A tryptophan on a loop of TsaE, a tRNA threonylcarbamoyladenosine biosynthesis protein from Betaproteobacteria, marked the site approached by this 94-residue minibinder. All structures and binding outcomes described here came from computation, and none was measured.

Target sequence: MSNPVTHTWILQNEEATLSWGRRFSDFLYPGLVVTLEGELGAGKTTLTRGVLQGLGYLGRVKSPTYPILETYSLSRLYFYHFDFYRIYDKNELEDSGFRENFGGSVVCFVEWPEKAQGWLPSVDIGIKIKILADKREFTVVALSEAGGLCLEKWQKLGWL

Starting binder sequence: MAARRSREERRARRPAEEQLRPLLAIARSFGIKRIAVETEDGEEQSYLVRDVGGRLVFEEATPEEAARPVPYVQIHPPPPTAEFLYRLLRRRAQ

A model of the two together, with the target as the first chain:
């Protein structure tokens, strides 16, 4: 029997969130599904921007106004950034074949995952961002064996 | 004459329908009516997605249509390869 691996950080500002994301990107590999939970303005998109920077994307990454999916074809993997904020009826998301199409070359970051429950593939890493006044508390949970291996590599390389 | 792009060069710079088909399947799953493709030089071309007799068809969007505040898929450059897109869709066809 295994327990979820959980780690917590207190990040001081937006720059710290970007830096955290850039470092986190070093341990991502194709097939991972990462969820980002937190209230509006908590830093989910800032984290995603940091991760994309670490993966070599230097273009704009901004809060989605209306995109539900943004795709990035990067040198060592494909990156899907989902934002389900504007999904109102998750029953329209019942195509289970979509879940089976993920793997191989893709890393998925999913904002507002609660809006798409039942549609998402198995989640490997959950990240919850809580606002603490002018700081942010990041709680990272391994939700699968693959997620655990990712975080274990992080620990072994002294990131934590 | 200045370097005018041929019809074939203009078509080669837009996502081919074959590269878009897997993303159209995703768009259908979400009820999405528009796909926006960002080019290497930062320009953007939008396509409307319509369901005609159970087939997804797309057309170039007018500027007014591209500005509508509706959910869409954003593709950043470079576009996905056809092989990747086919892998994404194989499980739906089976």
């Amino acid at each position: 029997m295994s327990n979820p691996v959980t780690h917590t950080w207190i990040l001081q500002n937006e720059e710290a969130t970007l830096s955290w994301g850039r470092r986190f990107s070093d341990f991502l590999y194709p097939g991972l599904v990462v969820t980002l939970e937190g209230e509006l303005g908590a830093g989910k998109t800032t984290l995603t921007r940091g991760v994309l920077q670490g993966l070599g994307y230097l273009g704009r990454v901004k809060s989605p106004t209306y995109p539900i999916l943004e795709t990035y074809s990067l040198s060592r993997l494909y990156f899907y950034h989902f934002d389900f904020y504007r999904i109102y009826d998750k029953n329209e998301l019942e195509d289970s074949g979509f879940r089976e199409n993920f793997g191989g070359s893709v890393v998925c970051f999913v904002e507002w995952p609660e809006k798409a429950q039942g549609w998402l593939p198995s989640v490997d890493i959950g990240i919850k961002i809580k606002i603490l006044a002018d700081k942010r508390e990041f709680t990272v949970v391994a939700l699968s064996e693959a997620g655990g291996l990712c975080l274990e590599k992080w620990q072994k390389l002294g990131w934590l | 004459m200045a370097a005018r792009r041929s019809r074939e060069e203009r078509r080669a710079r837009r996502p081919a329908e074959e590269q878009l088909r897997p993303l159209l399947a995703i768009a259908r799953s979400f009820g999405i009516k528009r796909i926006a493709v960002e080019t290497e030089d930062g320009e953007e071309q939008s396509y409307l997605v319509r369901d005609v007799g159970g087939r997804l068809v797309f057309e170039e969007a007018t500027p007014e249509e591209a500005a509508r505040p509706v959910p869409y898929v954003q593709i950043h450059p470079p576009p996905p390869t056809a092989e990747f897109l086919y892998r994404l869709l194989r499980r739906r066809a089976q």

In the starting model, binder F30 on helix 1 lay among that tryptophan, W119, and the target's I68, F82, F84 and L93. Binder strand 4 paired its backbone with the target from Y66 to T71, while helix 3 lay against the target's Y78, Y80 and N101. All substitutions were made in the binder, on the running best, which was initially the starting design.

The first variant combined S to A at position 29 with P to S at position 78, and ranked lower. Serine had only grazed the target's E92, L93 and D95, while the proline backbone had hydrogen-bonded to target S73. The variant could not be placed reliably, leaving the cause open.

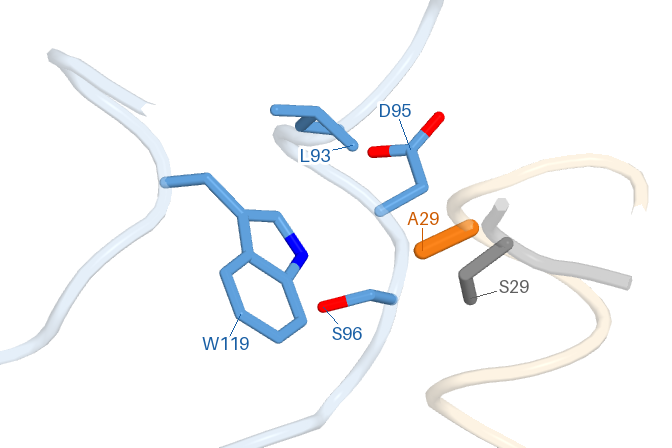
S to A at position 29 near target L93, D95, S96 and W119, with the old side chain gray, the new one orange and target residues blue. Dashes in these pictures mark polar contacts in a single prediction; a bond that most other predictions lack is treated as absent in the text.

I to L at position 26 ranked lower. Isoleucine had rested against target F98, and with leucine the binding mode became uncertain. The two are equal in size, so side-chain shape may have mattered.

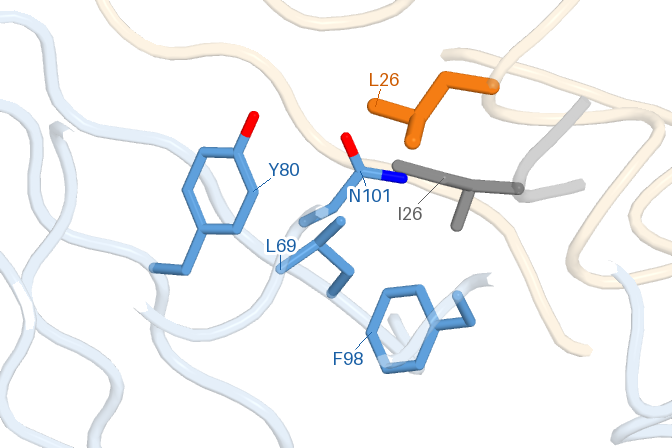
I to L at position 26, with target L69, Y80, F98 and N101.

Together, F to Y at position 30, P to A at position 78 and R to A at position 91 ranked far lower, with no dependable placement. The substitutions added a hydroxyl to the ring in the hydrophobic pocket, freed the backbone near target S73 and removed a side chain that had touched target N101. Their effects could not be separated.

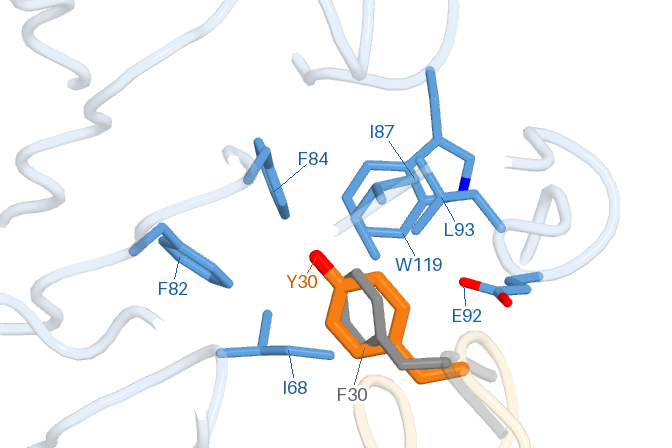
F to Y at position 30, with target I68, F82, F84, L93 and W119.

With P to V at position 77, the design ranked higher and became the running best. Proline had made no stable contact, and valine merely brushed target S73, but the pose shifted. Binder E18 and Q19 gained hydrogen bonds to target Y78 and T71, respectively, while binder Y72 lost its backbone bond to target Y66 and binder F84 left target Y78. Valine suits a strand better than proline does, so the benefit was plausibly indirect.

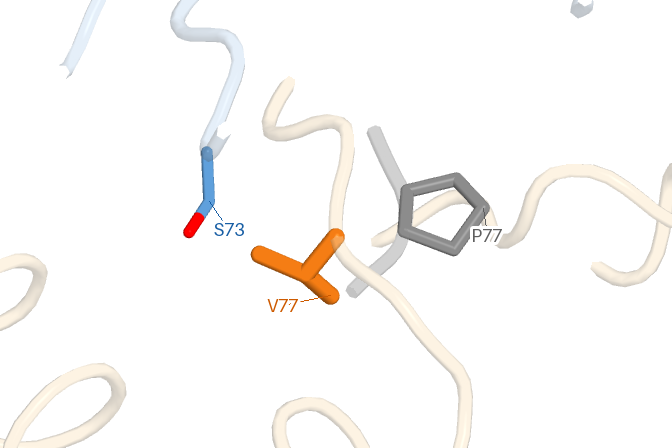
P to V at position 77, with target S73.

A variant carrying R to K at position 21, F to Y at position 30 and V to S at position 73 ranked far lower. Its pose was uncertain. Arginine had scarcely reached target N101, so the likelier causes were the polar groups introduced into the pocket and opposite target L69, which valine had covered.

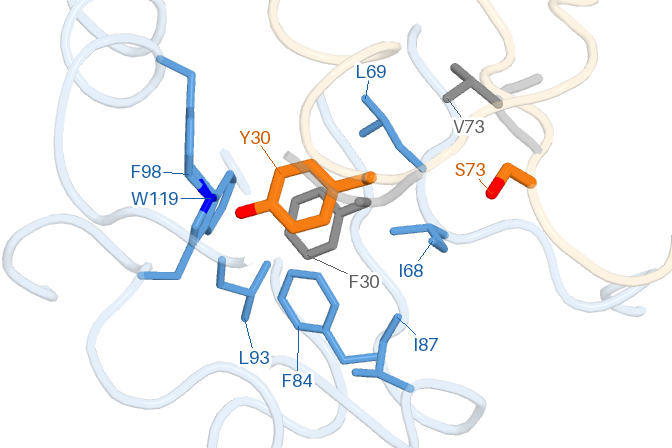
F to Y at position 30 and V to S at position 73, overlaid on the earlier pose, with target I68, L69, F84 and W119.

P to F at position 22, F to Y at position 30 and V to M at position 73 gave a design that ranked lower. F22 still met target Y80 and N101, Y30 still occupied the pocket, and M73 still covered target L69. However, the hydrogen bonds from binder E18 and Q19 disappeared, suggesting that the bulkier set had disturbed the seating of helix 1.

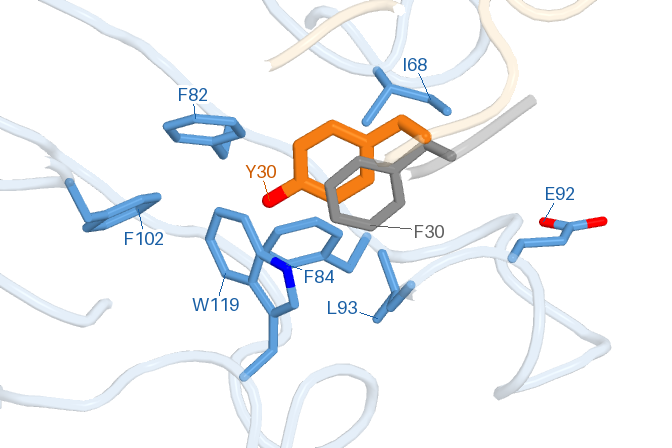
F to Y at position 30, with target I68, F82, F84, L93 and W119.

The combination of S to I at position 29, Y to N at position 72 and P to L at position 78 ranked far lower and yielded no trustworthy pose. Serine and proline had touched the target only lightly. Tyrosine had lain against target Y66 and P67, a surface that the small, polar asparagine would probably cover poorly.

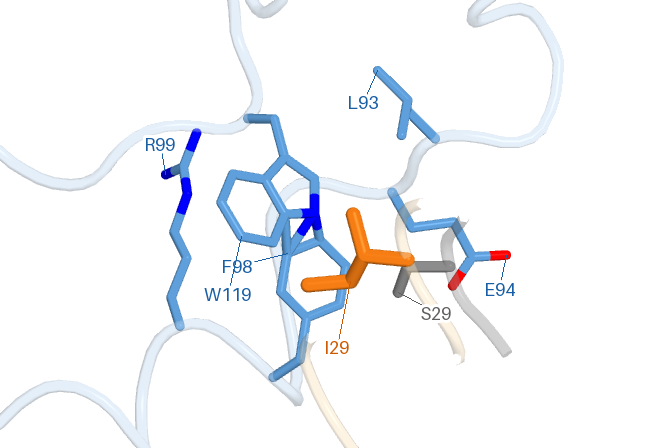
S to I at position 29, overlaid on the earlier pose, with target L93, E94, F98 and W119.

Q to R at position 74 ranked about level with the running best and was not kept. Arginine preserved the backbone hydrogen bonds to target L69 and T71 and added a salt bridge to target E70. The cost of taking both charges out of water may have offset that attraction.

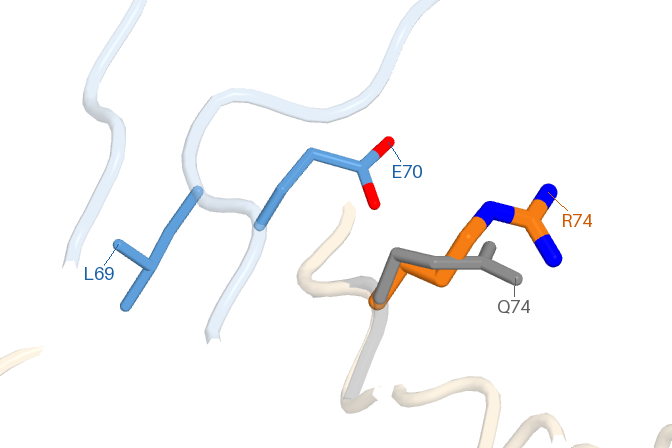
Q to R at position 74, with target L69 and E70.

Next, Q to M at position 19, A to L at position 25 and V to D at position 73 ranked far lower, without a reliable pose. Methionine could not replace glutamine's hydrogen bond to target T71, and aspartate put a charge where valine had met target L69. Either was a plausible cause, although leucine also added bulk near target F98 and N101.

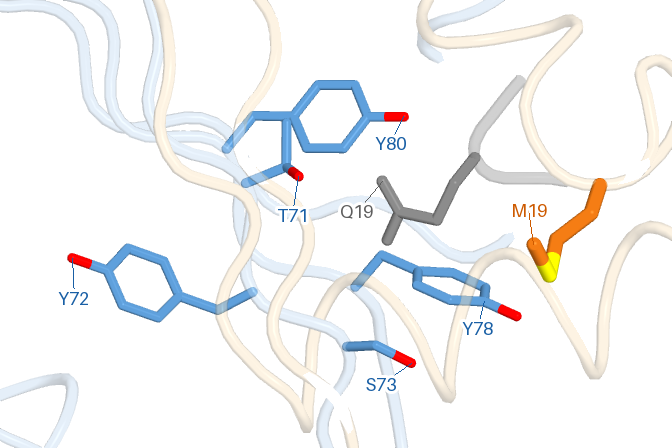
Q to M at position 19, overlaid on the earlier pose, with target T71, S73, Y78 and Y80.

Q to S at position 74 left the ranking essentially unchanged and was set aside. Serine retained both backbone bonds and the contact with target E70. As with arginine, the main chain appeared to do the work here.

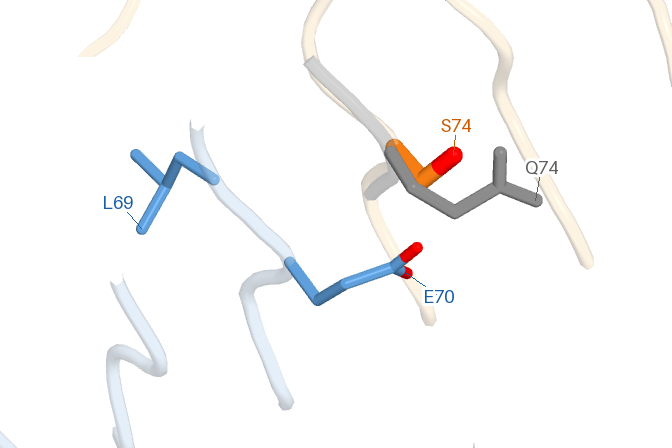
Q to S at position 74, with target L69 and E70.

Pairing P to V at position 22 with A to L at position 25 produced a variant that ranked higher, and both were carried forward. Valine kept proline's contact with target Y80 and exchanged N101 for F102. Leucine reached target N101 and F102, where alanine had made only glancing contact. Binder R21 gained a hydrogen bond to the target N101 backbone, while E18 lost its bond to Y78. Fuller hydrophobic coverage may have helped, as may removing a proline from the helix.

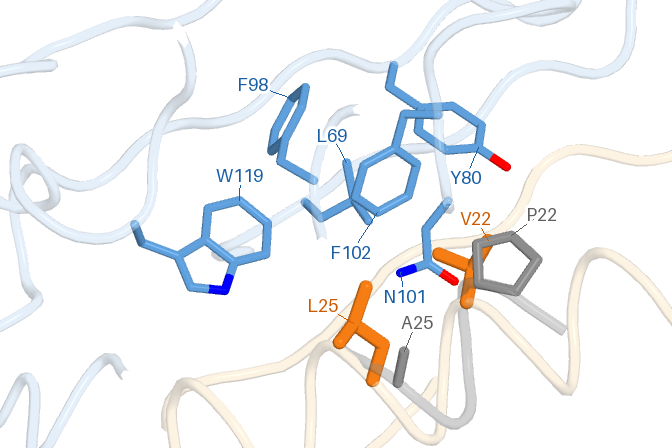
P to V at position 22 and A to L at position 25, with target Y80, F98, N101 and F102.

R to H at position 21, L to V at position 25 and F to R at position 30 together ranked far lower. No convincing placement emerged. Arginine in the hydrophobic pocket was the most evident chemical mismatch, though the shorter residues at 21 and 25 also put contacts with target N101 at risk.

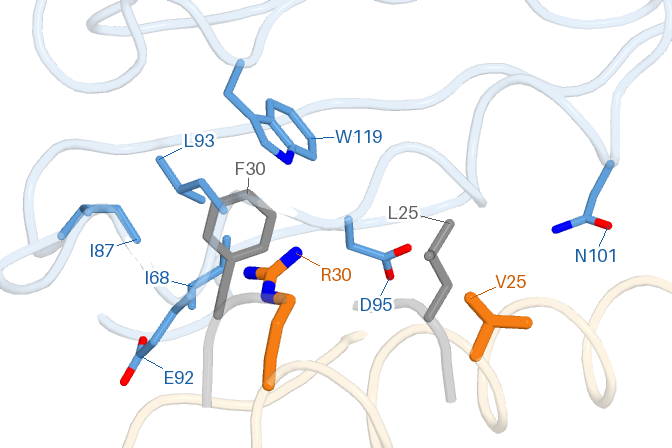
F to R at position 30 and L to V at position 25, with target I68, L93, N101 and W119.

A variant with E to H at position 18, I to A at position 26 and Q to R at position 74 ranked higher and became the running best. Histidine lay against target Y78 and hydrogen-bonded to Y80, which glutamate had hardly reached. Alanine gave up isoleucine's contacts with target L69, F82 and W119 and met F98 instead. Binder V22 and L25 also reached target F98, and the L25 backbone bonded to target S96, suggesting that the smaller residue let the helix resettle. R74 touched target P67 and E70 but approached the like-charged K62. Having been neutral alone earlier, it seemed the least likely contributor.

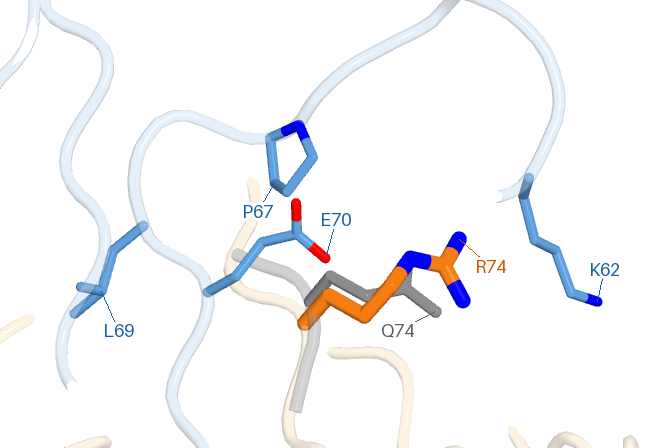
Q to R at position 74, with target K62, P67, L69 and E70.

L to S at position 25 with S to A at position 29 ranked much the same, and neither was adopted. S25 kept the contact with target F98 and added a hydrogen bond to target N101. A29 lost the contact with target W119 but made backbone bonds to E94 and S96. The surviving backbone bonds may explain this tolerance.

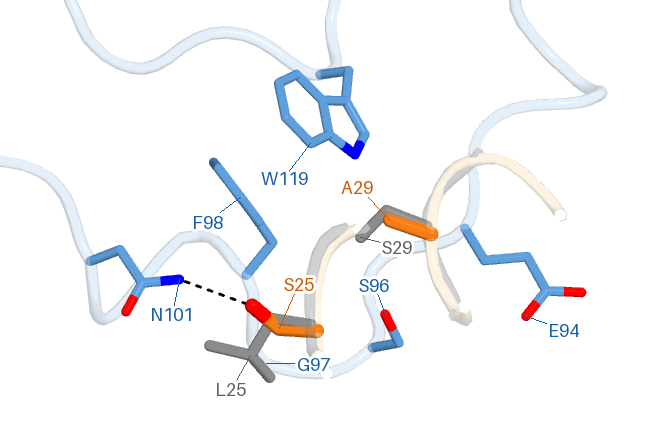
S to A at position 29 and L to S at position 25, with target E94, S96, F98, N101 and W119.

The design ranked lower with F to H at position 30, E to Q at position 38 and Y to M at position 72. The more polar histidine made no lasting contact in the pocket, and helix 1 lost its bonds to target E94 and S96. Glutamine lost glutamate's contact with target K62. Methionine maintained strand pairing but lacked tyrosine's bond to the target T65 backbone. The vacated pocket was probably the main cost.

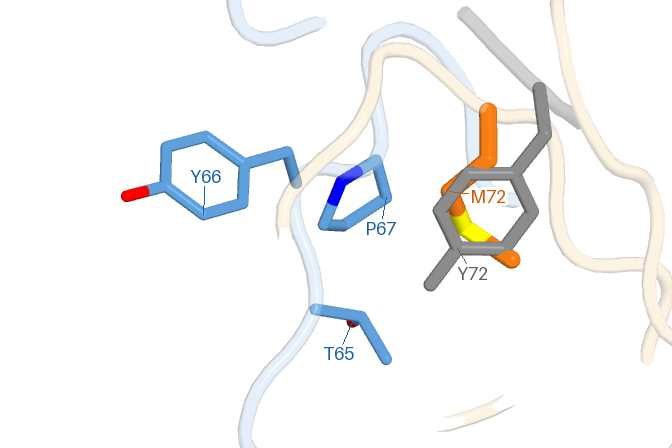
Y to M at position 72, with target T65, Y66 and P67.

V to Q at position 22 with F to V at position 30 ranked far lower. Glutamine hydrogen-bonded to target Y80 but left F98. V30 reached only target I68 and L93, abandoning F82, F84 and W119, and was apparently too small for the pocket.

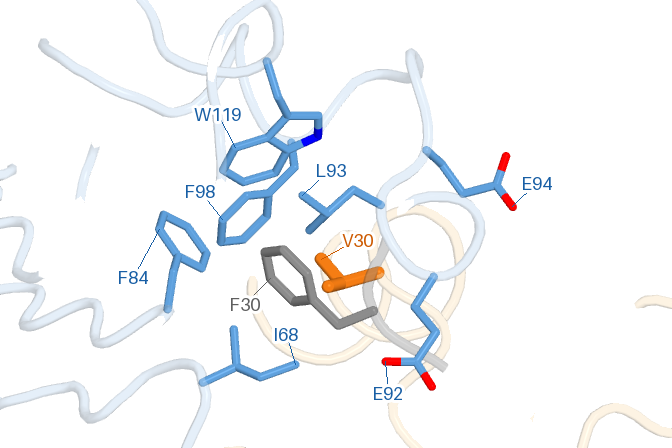
F to V at position 30, with target I68, F84, L93 and W119.

The best design overall carried H18, V22, L25, A26, R74 and V77. It ranked far higher than the start, and its interface was predicted with confidence.

Final binder sequence: MAARRSREERRARRPAEHQLRVLLLAARSFGIKRIAVETEDGEEQSYLVRDVGGRLVFEEATPEEAARPVPYVRIHVPPPTAEFLYRLLRRRAQ

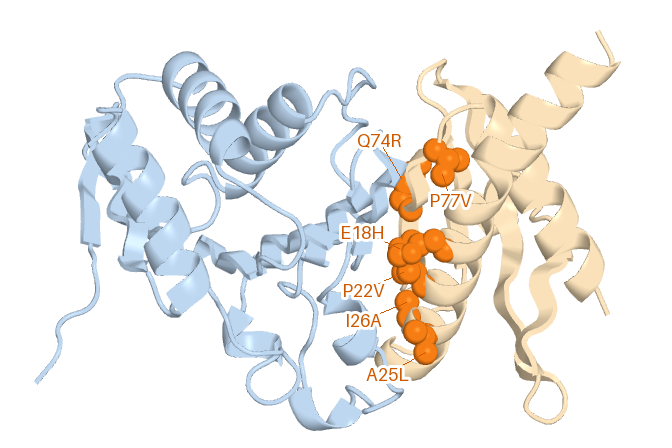
The final complex, with the target pale blue, the binder pale orange and side chains that differ from the start as orange spheres.

Taken together, the predictions favored phenylalanine at binder position 30, filling the target pocket of I68, F82, F84, L93 and W119. Every variant with a smaller, more polar or charged residue there ranked lower, although each carried other substitutions too. Along helix 1, the favored combination placed H18 and Q19 in hydrogen bonds with target Y80, T71 and S73, R21 at target N101, and V22, L25 and a small A26 around target F98. Positions 25 and 29 tolerated some change.

The predictions also favored intact backbone pairing along binder strand 4, with tyrosine at 72, hydrophobic valine at 73 against target L69, and H76, never varied, bonding to target Y57, E70 and Y72. Position 74 accepted glutamine, arginine or serine. The models argued against proline at 77, leucine in place of isoleucine at 26 and, less directly, polar or charged side chains at 73.